Engineer: The target is a GNAT family acetyltransferase from Rhodobacterales, possibly one domain of it. The site spans helix, strand and loop residues, and the binder is a nanobody.

Target sequence: MAVLLKAITSADIGPLSQINVREDQKDFIAPNPITIAQVRFEKGAYDFCIWDGETRVGLIAVIDICENDEPEEIDHPEAVYVWRLLIGAGFQGKGYGTAAIGQIEDWAAKRGRPLVQIQAVAENNAAIRLYEKLDYRRTGKMSDGEIQLEKWL

Starting nanobody: QVQLQESGGGLVQPGGSLRLSCTASESLSDYNIAGWYRQISGKERELVARIPVSGKYADYSDSVKGRFTITRDNTKNTVYLQMNSLKRGDTAVYYCNARKYVDGEIYEIWGQGTQVTVSS

Structure prediction before any mutation:
Amino acid sequence: MAVLLKAITSADIGPLSQINVREDQKDFIAPNPITIAQVRFEKGAYDFCIWDGETRVGLIAVIDICENDEPEEIDHPEAVYVWRLLIGAGFQGKGYGTAAIGQIEDWAAKRGRPLVQIQAVAENNAAIRLYEKLDYRRTGKMSDGEIQLEKWL
Amino acid sequence: QVQLQESGGGLVQPGGSLRLSCTASESLSDYNIAGWYRQISGKERELVARIPVSGKYADYSDSVKGRFTITRDNTKNTVYLQMNSLKRGDTAVYYCNARKYVDGEIYEIWGQGTQVTVSS
């Protein structure tokens, strides 16, 4: 597995629009075209196509809170916030999400950011266990039914 | 190889104050996070406070919020912990820590520790 994040270009939009989560997951995350559009209007937001070799497997979008002009109260002012992580249904359970988060940690560290923050729906125990295995720790804070986790780099 | 040296520990009465210092043998500006941990006898080492290289937005454990202040002076390669309103429960060995993240790996360095004893 040779996971790499690449900035999204116009050539990625069509293919990414065809990458969807499972039907039972649609209420947890926006579809890729919505995320791509929203990133263009959110200050400090960055989106990446997740590649395995020459195959697109998903999308990850982040907000560099230092660059955002409307951060939420629970955001650490120097965090990189993992805003969206979508792995296509046929690619789930293969470590792509883990690898993508690891590349965001590298990206954040190279920008001099001391931590990565992420939120998960409180009932999404699988995602929470995944993040805790990656050494994310719950902060004890919540927003709109989501728990916050963070990893200091 | 960077080494950390703590100083400022000692015996103090409840309600008293101490200031810990941690000086690095080389530049600490490449370490995005510096901090203080403590080990209370019979317990695991726990976070006390940490501070980004920016010197801003320090993170504190709940047990010390409002009483302890961490500061960082990158020009002196030194991290300070001002401890006020000390309680007997603050008795511990205090360890300085610095860390950086490089190519997917966390690199940490630790001091040898300084004893703080709060007793009358």

Analyst: Every structure and outcome here is computed, not measured. Numbering is sequential along each chain, without an antibody scheme.

The nanobody's Ile33 in CDR1 and Arg50, Pro52 and Asp59 in CDR2 gather around target Trp152. CDR2 also meets the target loop from His76 to Glu78, while CDR3 reaches the helix carrying Glu105, Asp106 and Ala109.

Engineer: With that as the parent sequence, what does D103K in CDR3 do?

Analyst: It ranks far lower. Binder Asp103 only grazes target Asp106, and lysine might seem a better neighbor for that acid, yet the variant has no reliable pose. The contacts don't explain this.

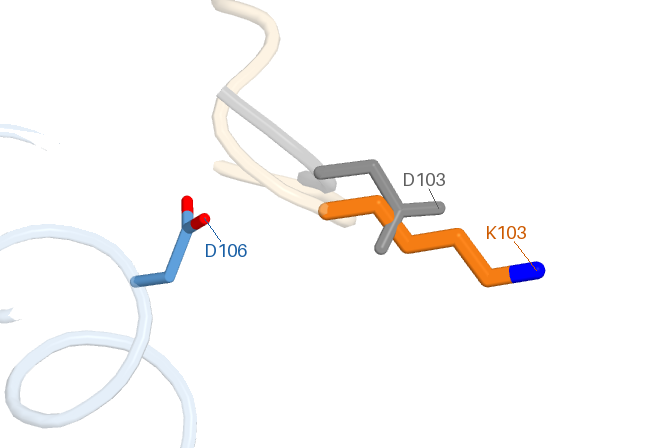
D103K overlaid on the parent pose near target Asp106, with the old side chain gray, the new one orange and target residues blue. Here and below, any dashes link polar atoms that lie close in one sampled model; a bond that most other predictions lack is treated as absent in the text.

Engineer: And G104K, next door?

Analyst: It comes out far behind in the prediction. The backbone of binder Gly104 hydrogen-bonds to target Asp106; with lysine, the nanobody's placement is uncertain. Losing glycine's flexibility may be costly in this sequence.

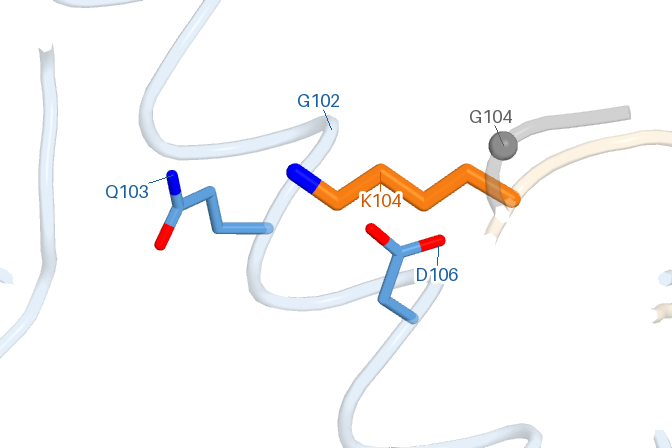
G104K on the parent pose, with target Gly102, Gln103 and Asp106.

Engineer: How does R50K in CDR2 fare?

Analyst: It is computed to be strongly unfavorable. Binder Arg50 rests against target Trp152, and the lysine variant cannot be placed confidently. The charge is kept, so arginine's flat guanidinium group may be what suits the aromatic ring.

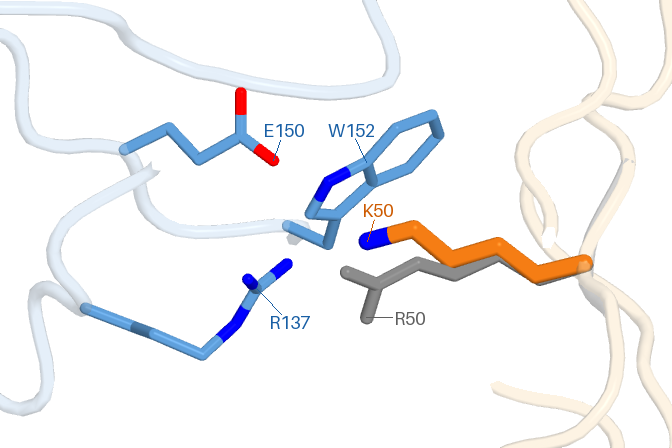
R50K on the parent pose, with target Arg137, Glu150 and Trp152.

Engineer: What about Y57E, also in CDR2?

Analyst: That ranks much lower, with no dependable pose. Binder Tyr57 lies along target His76, Pro77 and Glu78, making a backbone hydrogen bond to His76. Glutamate removes the ring and probably puts negative charge too near Glu78.

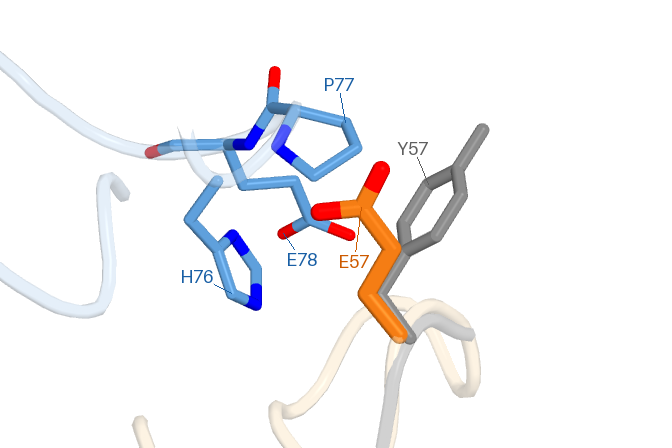
Y57E on the parent pose, with target His76, Pro77 and Glu78.

Engineer: And its neighbor, K56L?

Analyst: The prediction puts it far behind and leaves the pose unresolved. Binder Lys56 only brushes target Glu78. Leucine may forfeit a loose charge attraction, but so slight a contact explains little.

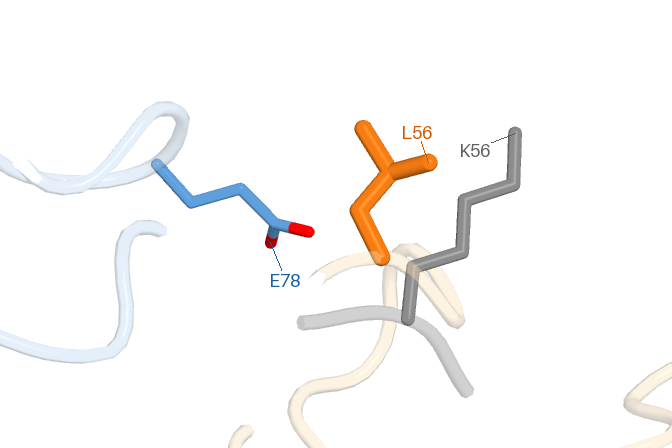
K56L beside target Glu78.

Engineer: Suppose I33L, P52L and R99Q come together, one in each CDR.

Analyst: The variant ranks far lower and lacks a credible pose. Binder Ile33 and Pro52 both nestle against target Pro114 and Trp152, and binder Arg99 hydrogen-bonds to the Trp152 backbone. The leucines may fit poorly, or glutamine may fall short; the effects cannot be separated.

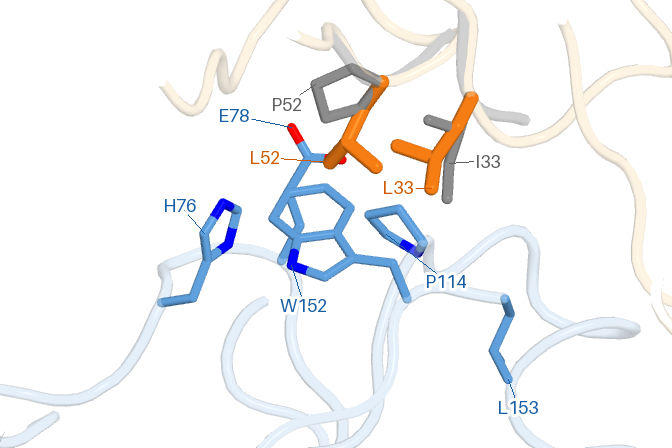
I33L and P52L on the parent pose, with target Glu78, Pro114, Trp152 and Leu153.

Engineer: What about I33L with S54T and Y57K?

Analyst: This set is computed to be very unfavorable, and its placement is unclear. Besides reshaping binder position 33, it adds a methyl group where binder Ser54 hydrogen-bonds to target Glu78, and removes the tyrosine ring from that same target loop. Any of these could be responsible.

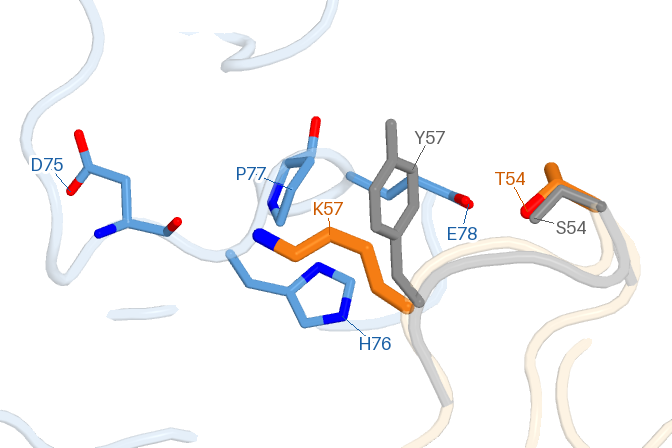
Y57K and S54T on the parent pose, with target Asp75, His76, Pro77 and Glu78.

Engineer: And Y57D alone?

Analyst: It ranks far below the parent sequence, which is still the starting nanobody. No trustworthy pose emerges. Aspartate is short and acidic, so it probably cannot cover target His76 through Glu78 as tyrosine does.

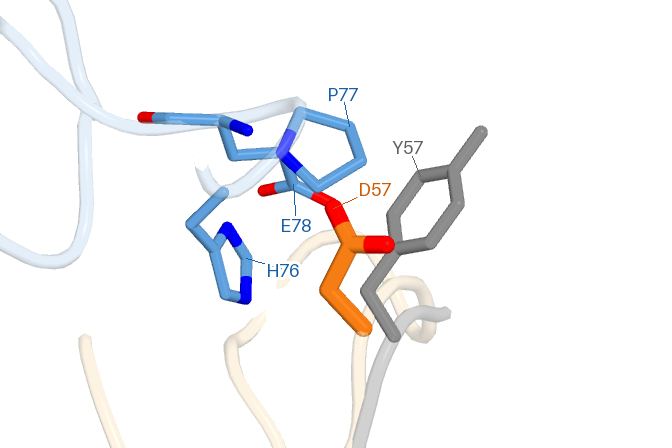
Y57D on the parent pose, with target His76, Pro77 and Glu78.

Engineer: What happens with N32L in CDR1, plus K56L and G104K?

Analyst: That comes out ahead in the prediction and becomes the parent sequence. Binder Asn32 only skims target Gly112, Arg113 and Pro114, whereas Leu32 settles against Ala109 and Gly112. Binder Lys104 trades glycine's backbone hydrogen bond to target Asp106 for packing against Gly102 and Gln103. Binder Leu56, like the lysine it replaces, scarcely reaches target Glu78.

K56L and G104K each rank far lower alone, which suggests that leucine's nonpolar fit against small target residues helps. But N32L never appears alone, and the gain may depend on the combination.

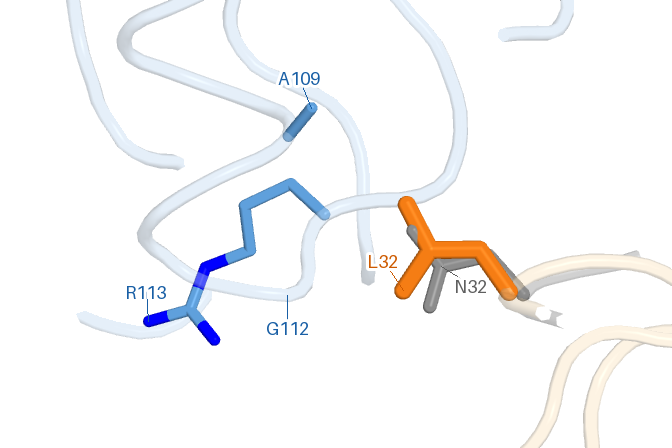
N32L with target Ala109, Gly112 and Arg113.

Engineer: From that parent sequence, what does L32R do?

Analyst: It ranks much lower. Leucine's contacts with target Ala109 and Gly112 give way to an uncertain pose. A long, charged side chain probably suits this compact patch poorly, especially with target Arg113 nearby.

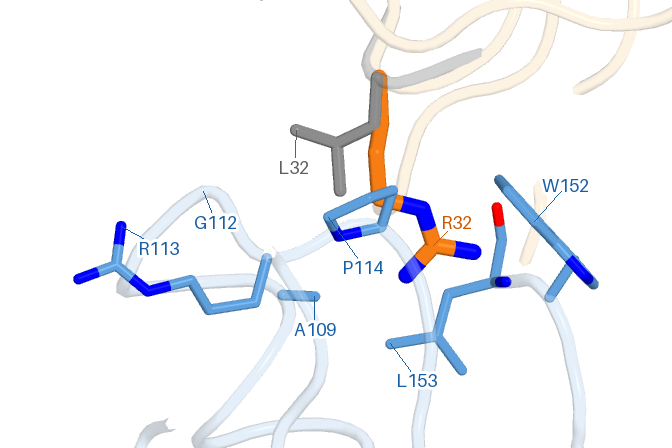
L32R on the parent pose, with target Ala109, Gly112, Arg113 and Pro114.

Engineer: And I33V, beside it?

Analyst: It ranks higher, so valine joins the parent sequence. Binder Ile33 touches target Pro114, Trp152 and Leu153, while Val33 keeps only the first two. Valine is one carbon smaller but still beta-branched, and may fit more comfortably. The contacts alone don't account for the gain.

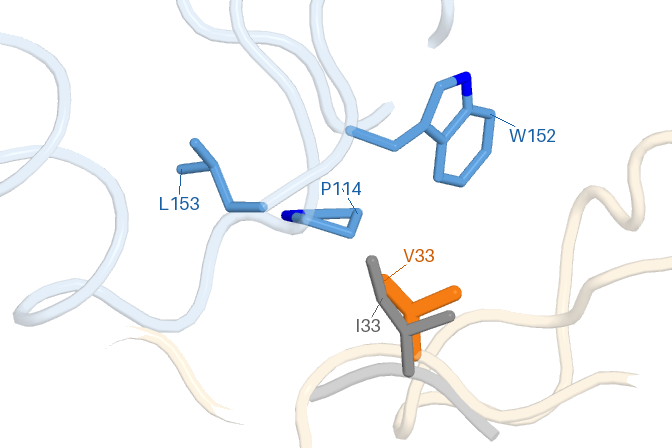
I33V with target Pro114, Trp152 and Leu153.

Engineer: How does Y57D fare in this background?

Analyst: It is again computed to be strongly unfavorable, without a convincing pose. Binder Tyr57 still lines target His76, Pro77 and Glu78 in the parent sequence, and the changes elsewhere apparently cannot make up for replacing it with an acid.

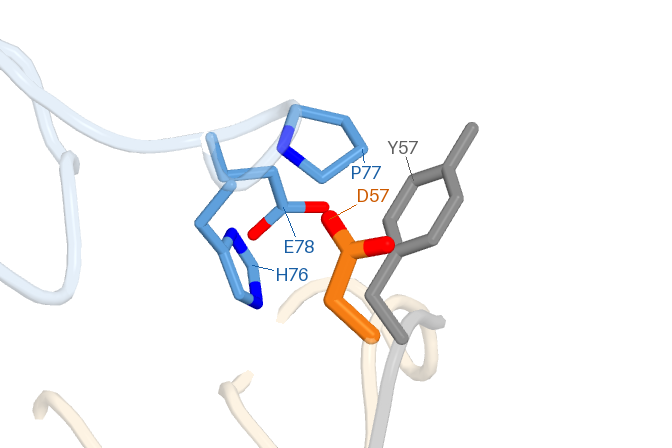
Y57D on the updated parent pose, with target His76, Pro77 and Glu78.

Engineer: What about D59M in CDR2?

Analyst: That falls far behind in the prediction. Binder Asp59 leans on target Trp152 and sits near Glu150, a like charge. Methionine would remove that repulsion, yet the nanobody has no clear placement. Perhaps aspartate's small size or polarity supports the local structure.

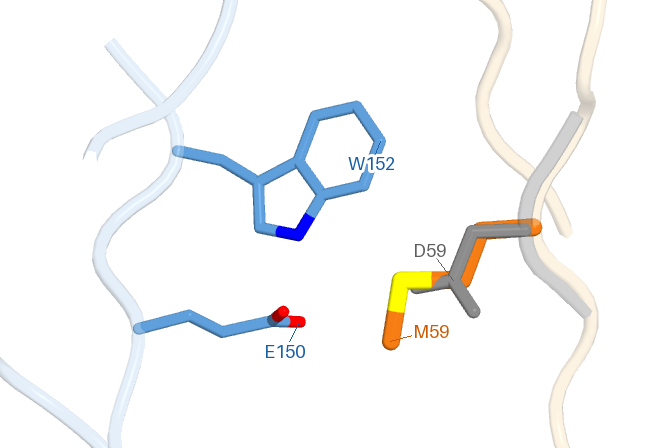
D59M on the parent pose, with target Glu150 and Trp152.

Engineer: And L32N combined with Y101R and K104S in CDR3?

Analyst: The variant ranks far lower. Binder Tyr101 hydrogen-bonds to target Glu105 and presses against Glu105, Asp106, Ala109 and Leu153. Arg101 keeps most of that packing and forms salt bridges with both acids, but comes near the positive charge of target Lys151.

Binder Ser104 replaces lysine's packing against target Gly102 and Gln103 with backbone and side-chain hydrogen bonds to Asp106. Binder Asn32 keeps target Gly112 but loses Ala109, and binder Ile106 loses contact with target Leu153. The new polar bonds seem not to repay the lost packing and added repulsion, though no single substitution can be blamed.

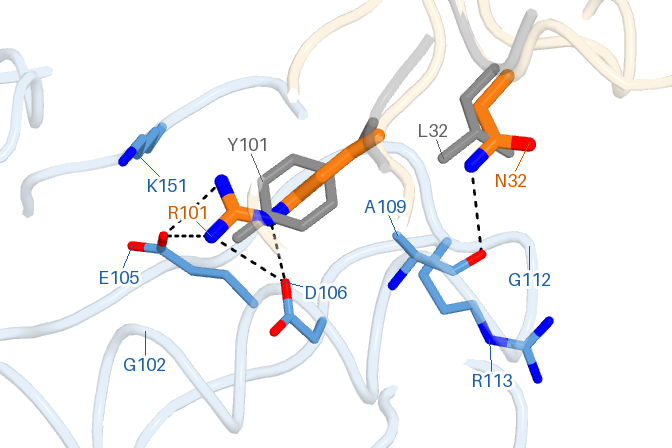
Y101R and L32N with target Glu105, Asp106, Ala109, Gly112 and Lys151.

Engineer: What do L56F, D59P and Y101F do together?

Analyst: They are computed to be highly unfavorable, leaving the pose in doubt. In the binder, Phe101 lacks the hydroxyl for bonding to target Glu105, Pro59 constrains the backbone near target Trp152, and Phe56 adds bulk where leucine hardly meets target Glu78. Which matters most is unknown.

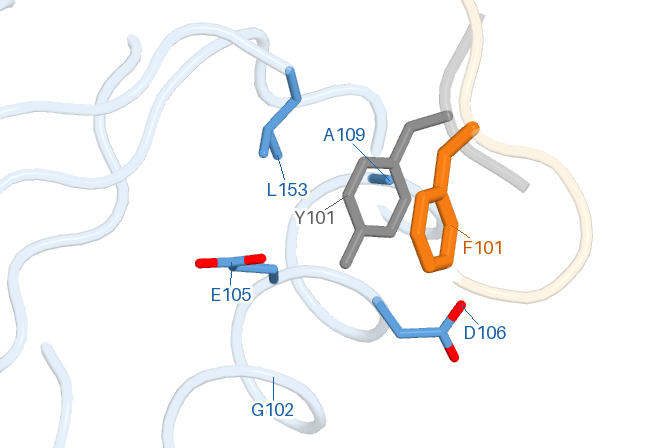
Y101F on the parent pose, with target Glu105, Asp106, Ala109 and Leu153.

Engineer: Which design ranks highest overall?

Analyst: The one carrying N32L, I33V, K56L and G104K. It ranks far above the start, and its interface is predicted with confidence.

Final sequence: QVQLQESGGGLVQPGGSLRLSCTASESLSDYLVAGWYRQISGKERELVARIPVSGLYADYSDSVKGRFTITRDNTKNTVYLQMNSLKRGDTAVYYCNARKYVDKEIYEIWGQGTQVTVSS

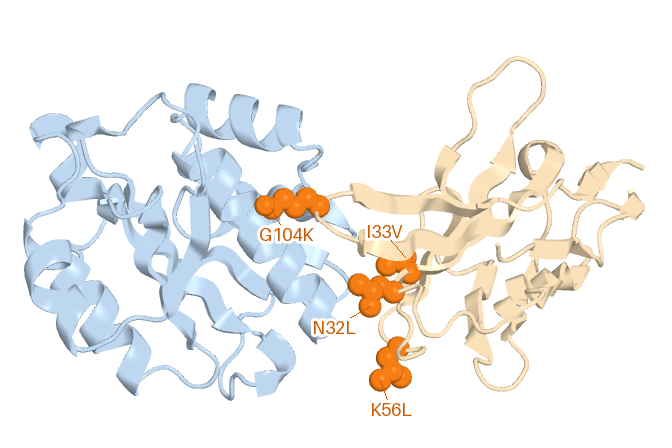
The final complex, with the target pale blue, the binder pale orange and side chains that differ from the start as orange spheres.

Engineer: So what does this target want from a binder?

Analyst: The predictions favor close packing around target Pro114 and Trp152. The binder supplies compact Val33 and Pro52, flat-ended Arg50 and short Asp59, with Arg99 bonding to the target backbone. Along the target's His76 to Glu78 loop, they favor aromatic Tyr57 and retain the small hydroxyl side chain of Ser54.

At the target helix, the preferred binder has nonpolar Leu32 and the ring and hydroxyl of Tyr101, with Ile106 against nearby target Leu153. Binder Lys104 and Leu56 are favored only together with Leu32.

The predictions argue against acids at binder position 57, arginine at 32, lysine at 50 and methionine at 59. They also suggest caution about giving up nonpolar packing for extra salt bridges and hydrogen bonds.